Redesigning a minibinder against sporulation protein YabP

The site on YabP, a sporulation protein from Bacillota, mixes hydrophobic, polar and charged side chains across strands and loops. The chemical problem was to bury such a surface while repaying its polar groups for the water they lose. All structures and outcomes here were computational predictions, with nothing measured experimentally.

Target sequence: MAEHSIKLSNRRNMELTGIKNVNNFDEEKIILESEQGNIYIIGQDLHIGTLNLEQGRVALEGNIDIIEYKAPGTDIKAKGKSIINRLLK

Starting binder: MEEIELEANSDFKLDPDVPYAVRFSIKGEILEYNADSVEEISGKRYRLRLAVDDPEDAELVRRAQKRKKLVLLFPITEDGEKEKQGNQLRLQ

Modelled complex:
Amino acid sequence: MAEHSIKLSNRRNMELTGIKNVNNFDEEKIILESEQGNIYIIGQDLHIGTLNLEQGRVALEGNIDIIEYKAPGTDIKAKGKSIINRLLK
Amino acid sequence: MEEIELEANSDFKLDPDVPYAVRFSIKGEILEYNADSVEEISGKRYRLRLAVDDPEDAELVRRAQKRKKLVLLFPITEDGEKEKQGNQLRLQ
């Protein structure tokens, strides 16, 4: 089981481990998927500084107002679409 | 199918010979499209071209550009798999 943790400094710098995916990344809201459920980070001027989903690590910056965990099974499913460019050489 | 041209600032150098998947977060939805091309305009400024086959998605992509949203770019490997380490760009 991958360990999940959060380090928060000055309500501006957050480092997380155990992250499986990024489901939303707006300047006001970032939603991260973890083994512990989805994590809603609400704030202002949010942006992702480091994104390494292979190691499950995410660093983000901004003004952080709320950190909320949502229980597994109450997830908002992300809608993803991918189009392969068939004209590649 | 609608071709959409986007301009974005990147602190990371993008390679025009590398295919990238572009992930958008807009109006509570995640969209992901492969870029047909990535072109350096100047310094840190890049032009991305995407073919968007869904008119509703095309509207969302244009909204993301108008609002100068952040996007994530993931290199696509030779096997067609998306790399899990991504770079963040800001649309202009």

Each round mutated the reference, meaning the best design so far. The starting binder, which had no reliable pose on the target, was the first reference.

Round 1 made E32Y/N34T in binder strand 3, where Glu32 and Asn34 had no assignable contacts. The predicted effect was a looser hold on the target. The pose remained uncertain, so contacts could not explain the result.

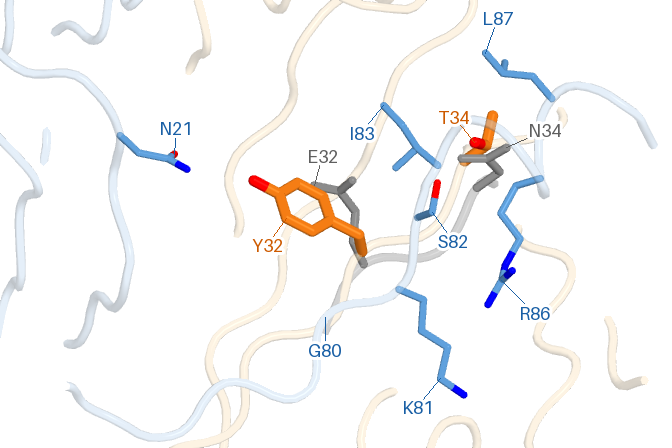
E32Y/N34T near target Ser82, Ile83 and Leu87, with old side chains gray, new ones orange and target residues blue. Only one of the repeated predictions is pictured each time, with dashes for its possible hydrogen bonds; the text counts only contacts that most of the models share.

Round 2 made R23S/E29G in strands 2 and 3, again at residues without assignable contacts. Predicted binding went up, and this became the reference. A defined pose emerged, with binder Ser23 grazing target Phe25 and binder Gly29 grazing target Asn23. Removing long, charged side chains may have let the surfaces meet, though neither mutation was tested alone.

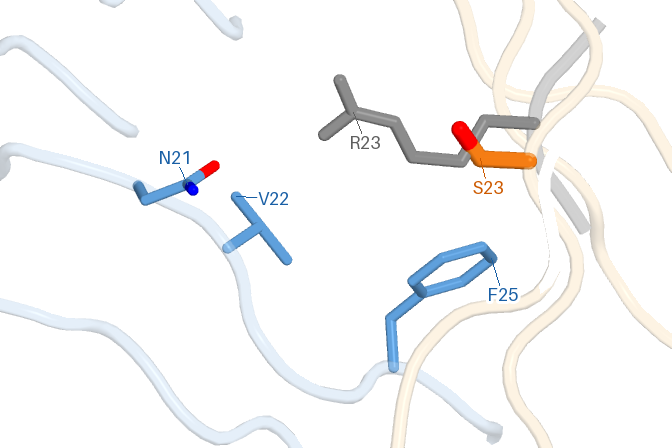
R23S near target Asn21, Val22 and Phe25.

Round 3 made N34D/K44L. Binder Asn34 had rested against target Ile84 and Leu87, while binder loop residue Lys44 had no lasting contact. When the pair was modeled, the complex was destabilized. The new Asp34 touched target Ile83 and hydrogen-bonded to target Ser82 and the Ile84 backbone. These contacts did not explain the loss.

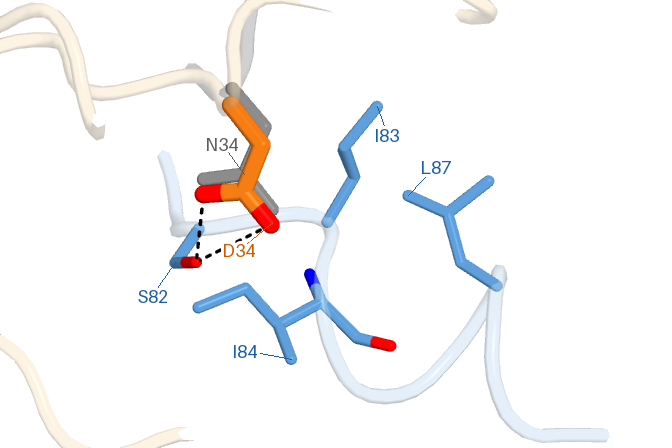
N34D near target Ser82, Ile83, Ile84 and Leu87.

Round 4 made the loop mutations I76V/E81P. Binder Ile76 had brushed target Leu87, and binder Glu81 had no regular partner. The variant appeared to bind less tightly in the prediction. It could no longer be placed reliably, perhaps because proline restricted the loop or the smaller valine supported it poorly.

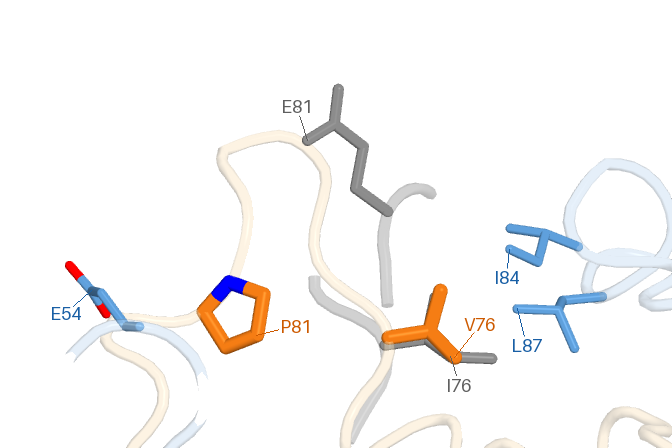
I76V/E81P laid onto the earlier pose, near target Glu54, Ile84 and Leu87.

Round 5 made I76L/G86T. Binder Ile76 had brushed target Leu87, and binder loop residue Gly86 had shared a backbone hydrogen bond with target Leu51. The computed interaction was undermined, and the pose again became uncertain. Glycine may allow a backbone shape that threonine resists, although both pose-losing variants also replaced Ile76.

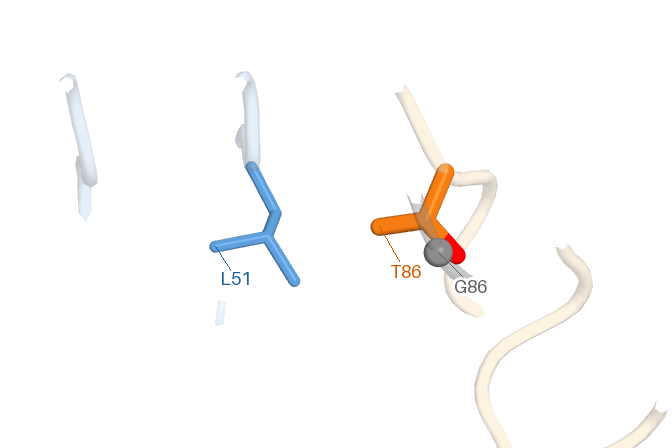
G86T near target Leu51.

Round 6 made S25T/Q88N. Binder Ser25, in strand 2, had touched target Phe25 and hydrogen-bonded to its backbone and to target Asn24. Binder Gln88, in strand 7, had touched target Ile48 and bonded to its backbone. Put simply, the variant was predicted to stick less tightly. Both bonds to backbone survived, but the new Thr25 merely leaned on target Asn24 and Asp26, suggesting that its added methyl hindered the Asn24 bond.

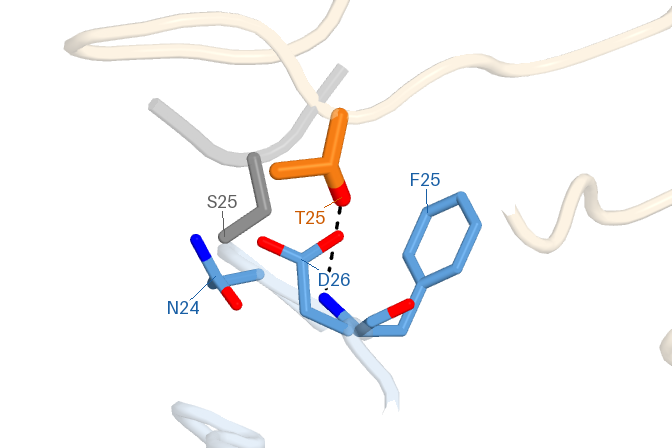
S25T near target Asn24, Phe25 and Asp26.

Round 7 made Y33N/Q88A, replacing binder Tyr33, which had no steady partner, and the glutamine bonded to target Ile48. The predicted hold was looser. The new Asn33 made no lasting contact, and Ala88 still touched target Ile48 but lacked the hydrogen bond. That loss, or weaker support within the fold, may have outweighed new contacts from binder Ile26 to target Asn24 and Lys79.

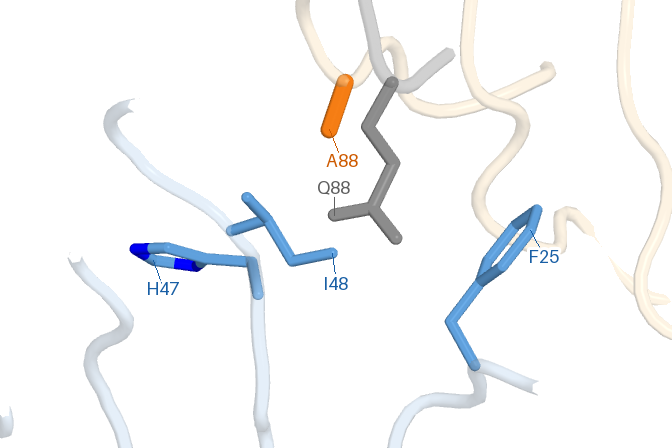
Q88A near target Phe25, His47 and Ile48.

Round 8 made N34D/L70Q/Q85V/Q88A. Binder Asn34 had contacted target Ile84 and Leu87, while binder Leu70, Gln85 and Gln88 had met target Phe25, Asn52 and Ile48, respectively. Predicted binding rose sharply, and all four mutations entered the reference.

In strand 6, the new Gln70 lay against target His47 and Ile48 and hydrogen-bonded to the Ile48 backbone, plausibly taking over the bond that binder Ala88 could not make. Binder Asp34 met target Ser82 and bonded to the target's Ile83 backbone, binder Val85 stayed on target Asn52, and binder Ser25 gained a bond to target Asp26. N34D and Q88A had each appeared in losing pairs, so context probably mattered, and no single mutation could be credited.

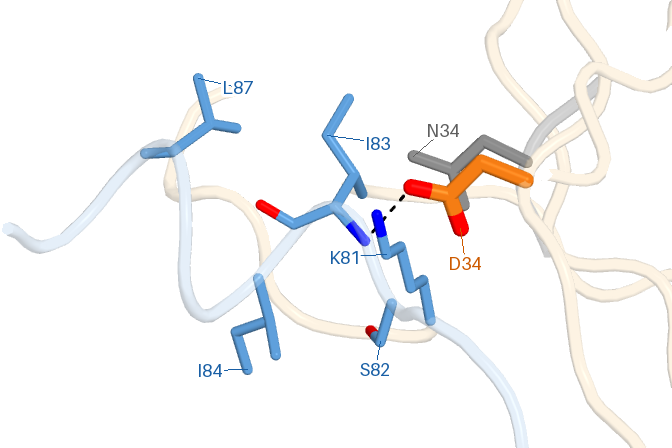
N34D near target Lys81, Ser82, Ile83 and Ile84.

Round 9 made I30D/L31F/E32K/V71I. Binder Ile30 had packed against target Asn23 and Phe25, and binder Leu31 against target Lys79. Backbone bonds had joined binder Ile30 to target Lys79, and binder Glu32 to target Lys79 and Lys81. Binder Val71 had grazed target Phe25. The modeled complex was strongly destabilized. The pose shifted, binder positions 31 and 32 lost contact, and Asp30 only skimmed target Asn23 and Asn24. A charge probably suited the hydrophobic seat at position 30 poorly.

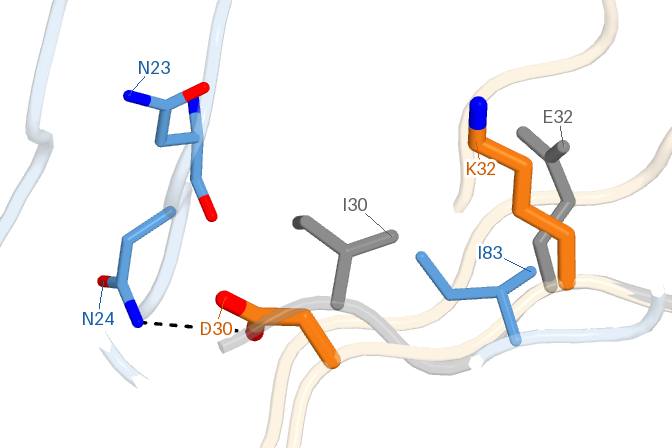
I30D/E32K near target Asn23, Asn24 and Ile83, with the old binder laid onto the new pose.

Round 10 made F24W/E32R. Binder Phe24 had grazed target Phe25, and binder Glu32 had paired with the target backbone at Lys79 and Lys81. The variant appeared to bind less tightly in the model. The new Trp24 added no contact, while Arg32 kept the pairing and reached target Ser82, Ile84 and Asn85. Losses elsewhere, including binder Ser25's bond to target Asp26, may have outweighed those gains.

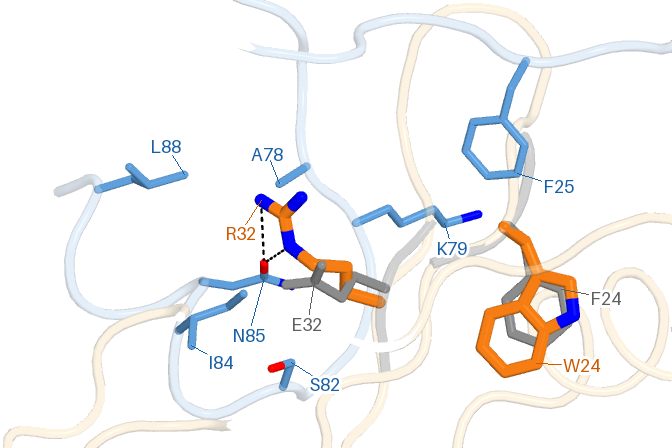
F24W/E32R near target Phe25, Lys79, Ser82, Ile84 and Asn85.

Round 11 made S23Q/K27G/K69R/V85Q. Binder Ser23 had grazed target Phe25, binder Lys69 had formed a salt bridge with target Asp26, and binder Val85 had touched target Asn52. Binder Lys27 had no regular partner. The predicted interaction was undermined. The new Gln23 and Gln85 lay against the same partners, but Arg69 switched to target Glu27 in a shifted pose. Binder Arg90 lost its own bridge to that glutamate, suggesting competition between the arginines.

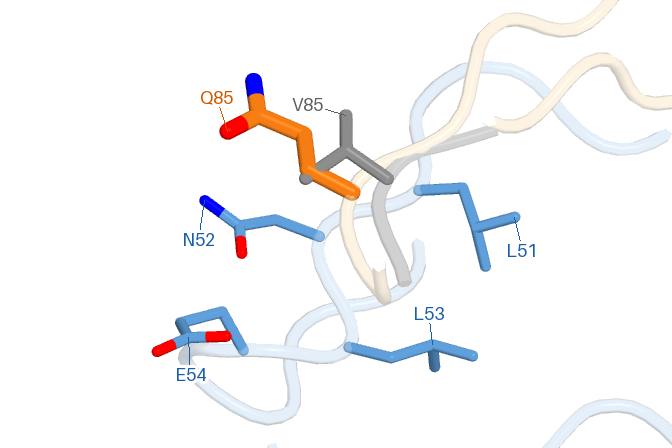
V85Q near target Leu51, Asn52, Leu53 and Glu54.

Round 12 made G28R/G86V. Binder Gly28 had skimmed target Ile76 and Lys77, and binder Gly86 had bonded to the backbone of target Leu51. The variant was predicted to stick far less tightly. The new Arg28 sat near target Lys79, where like charges probably repelled. Binder Val86 touched target Leu51 without the hydrogen bond, consistent with a branched residue fitting poorly here, as threonine may have.

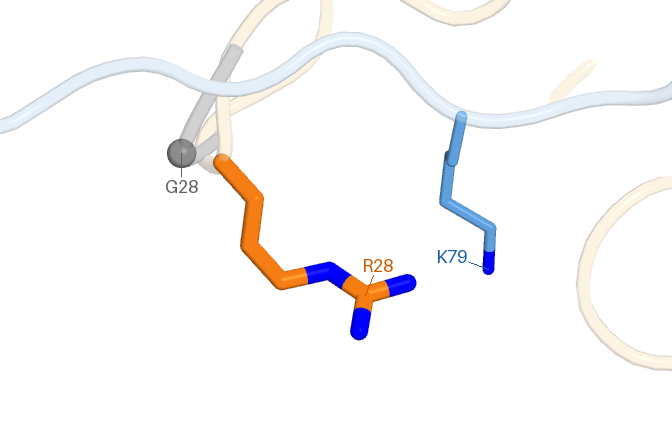
G28R near target Lys79.

Round 13 made S23F/V71I, at two binder residues that had only grazed target Phe25. The predicted hold was tighter, and this became the reference. The new Phe23 nestled against target Phe25, Ile84 and Leu87, whereas binder Ile71 remained peripheral. The pose shifted, bringing binder Ile26 onto target Ile83 and moving binder Ile30's backbone bond from target Lys79 to Ile84. An aromatic ring joining hydrophobic groups from the target's strand and loop was a plausible cause, though it was not tested alone.

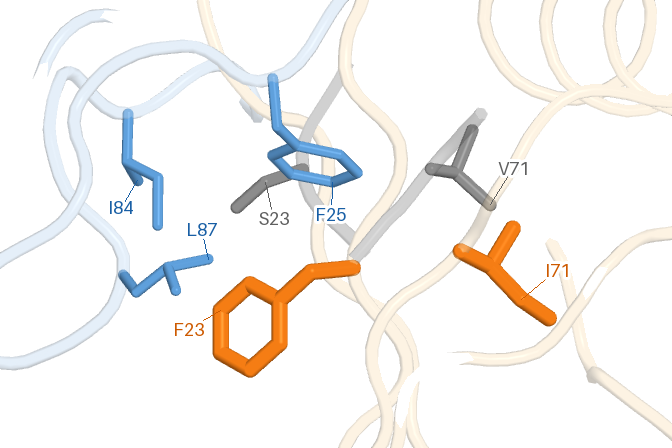
S23F/V71I near target Phe25, Ile84 and Leu87.

Round 14 made L72F/F74V in strand 6. Binder Leu72 had contacted target Phe25, Ile48, Leu51 and Leu87, and binder Phe74 had shared those two leucines. Predicted binding fell steeply. Both positions lost target Leu87, the new Val74 touched only target Leu88, and binder Phe23 left target Phe25. Since both replacements were hydrophobic, shape was the likely problem.

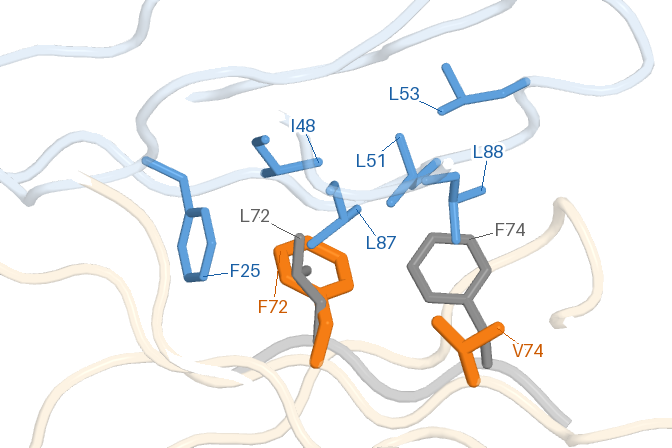
L72F/F74V near target Phe25, Ile48, Leu51, Leu87 and Leu88.

Round 15 made F24V/S25N. Binder Phe24 had brushed target Phe25, and binder Ser25 had bonded to that residue's backbone and to target Asp26. The modeled complex was destabilized. The new Asn25 kept both bonds, but binder Phe23 lost target Phe25, and binder Ile30 lost target Asn23 and Arg86. The altered side-chain sizes may have displaced neighboring packing.

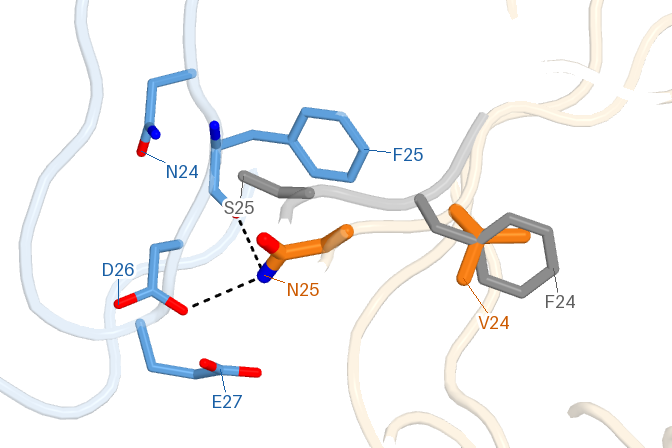
F24V/S25N near target Asn24, Phe25, Asp26 and Glu27.

Round 16 made L31F/E32I/Y33K/R67S. Binder Leu31 had rested on target Ser82, which binder Glu32 and Tyr33 touched lightly, while Arg67 in the binder's helix had no steady partner. The variant appeared to bind much less tightly in the prediction. The new Phe31 moved onto target Ile84 as binder Phe23 lost it, and binder Ile30 lost target Arg86 and Leu87. The remodeled strand may have drawn the target loop away from its earlier packing.

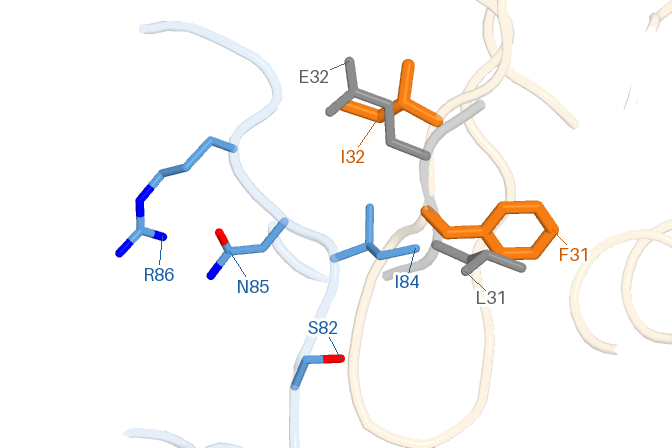
L31F/E32I near target Ser82, Ile84, Asn85 and Arg86.

Round 17 made F23Y/I30L. Both old residues had packed against target Phe25, Ile84 and Leu87, with binder Ile30 also reaching target Asn23 and Arg86. The variant was predicted to stick about as before, and the reference was kept. These contacts persisted, suggesting tolerance for similar shapes. The new Tyr23 added a hydrogen bond to the backbone of target Leu87 without evident net benefit.

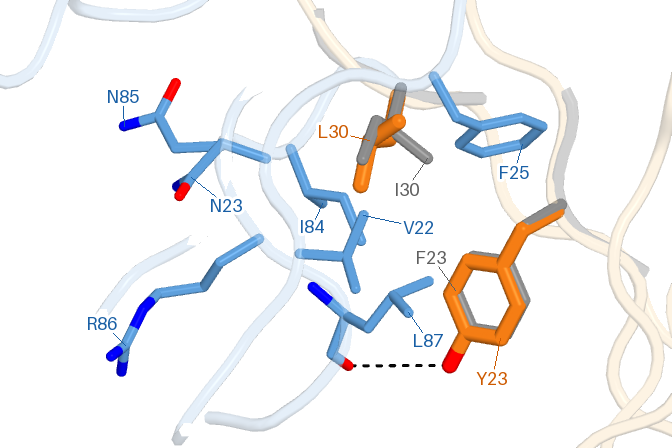
F23Y/I30L near target Asn23, Phe25, Ile84, Arg86 and Leu87.

The best design came from round 13 and carried R23F/E29G/N34D/L70Q/V71I/Q85V/Q88A relative to the start. Its interface was confidently modeled, and its predicted binding was far better than the starting binder's.

Final binder: MEEIELEANSDFKLDPDVPYAVFFSIKGGILEYDADSVEEISGKRYRLRLAVDDPEDAELVRRAQKRKKQILLFPITEDGEKEKVGNALRLQ

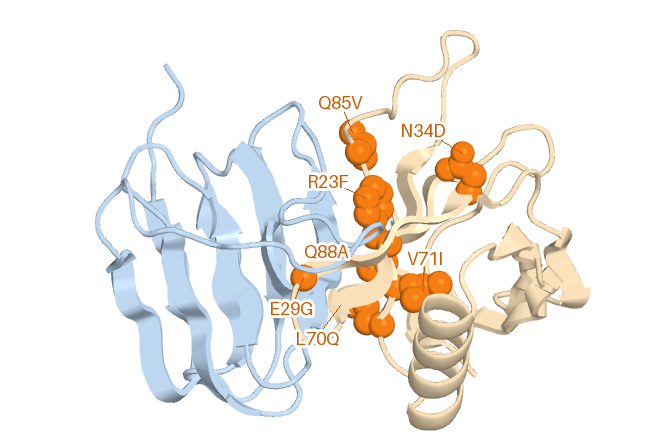
The final complex, with the target pale blue, the binder pale orange and side chains differing from the start as orange spheres.

Overall, the predictions favored a closely fitted hydrophobic center, with binder Phe23, Ile30, Leu72 and Phe74 covering target Phe25, Ile48, Leu51, Ile84 and Leu87. Position 23 suited an aromatic ring, and position 30 suited isoleucine or leucine. Around this center, small polar Ser25, longer Gln70 and flexible Gly86 on the binder bonded to the target backbone at Phe25, Ile48 and Leu51, respectively. Binder Lys84 paired with the backbone of target Leu53, while binder Lys69 and Arg90 supplied positive charge to target Asp26 and Glu27.

Because mutations came in groups, individual preferences remained inferences. On the binder, the predictions argued against charge at position 30, a positive residue at 28, branched residues at 86, larger residues at 25 and redistributed bulk at 72 and 74. They also disfavored adding contacts at the expense of the central packing.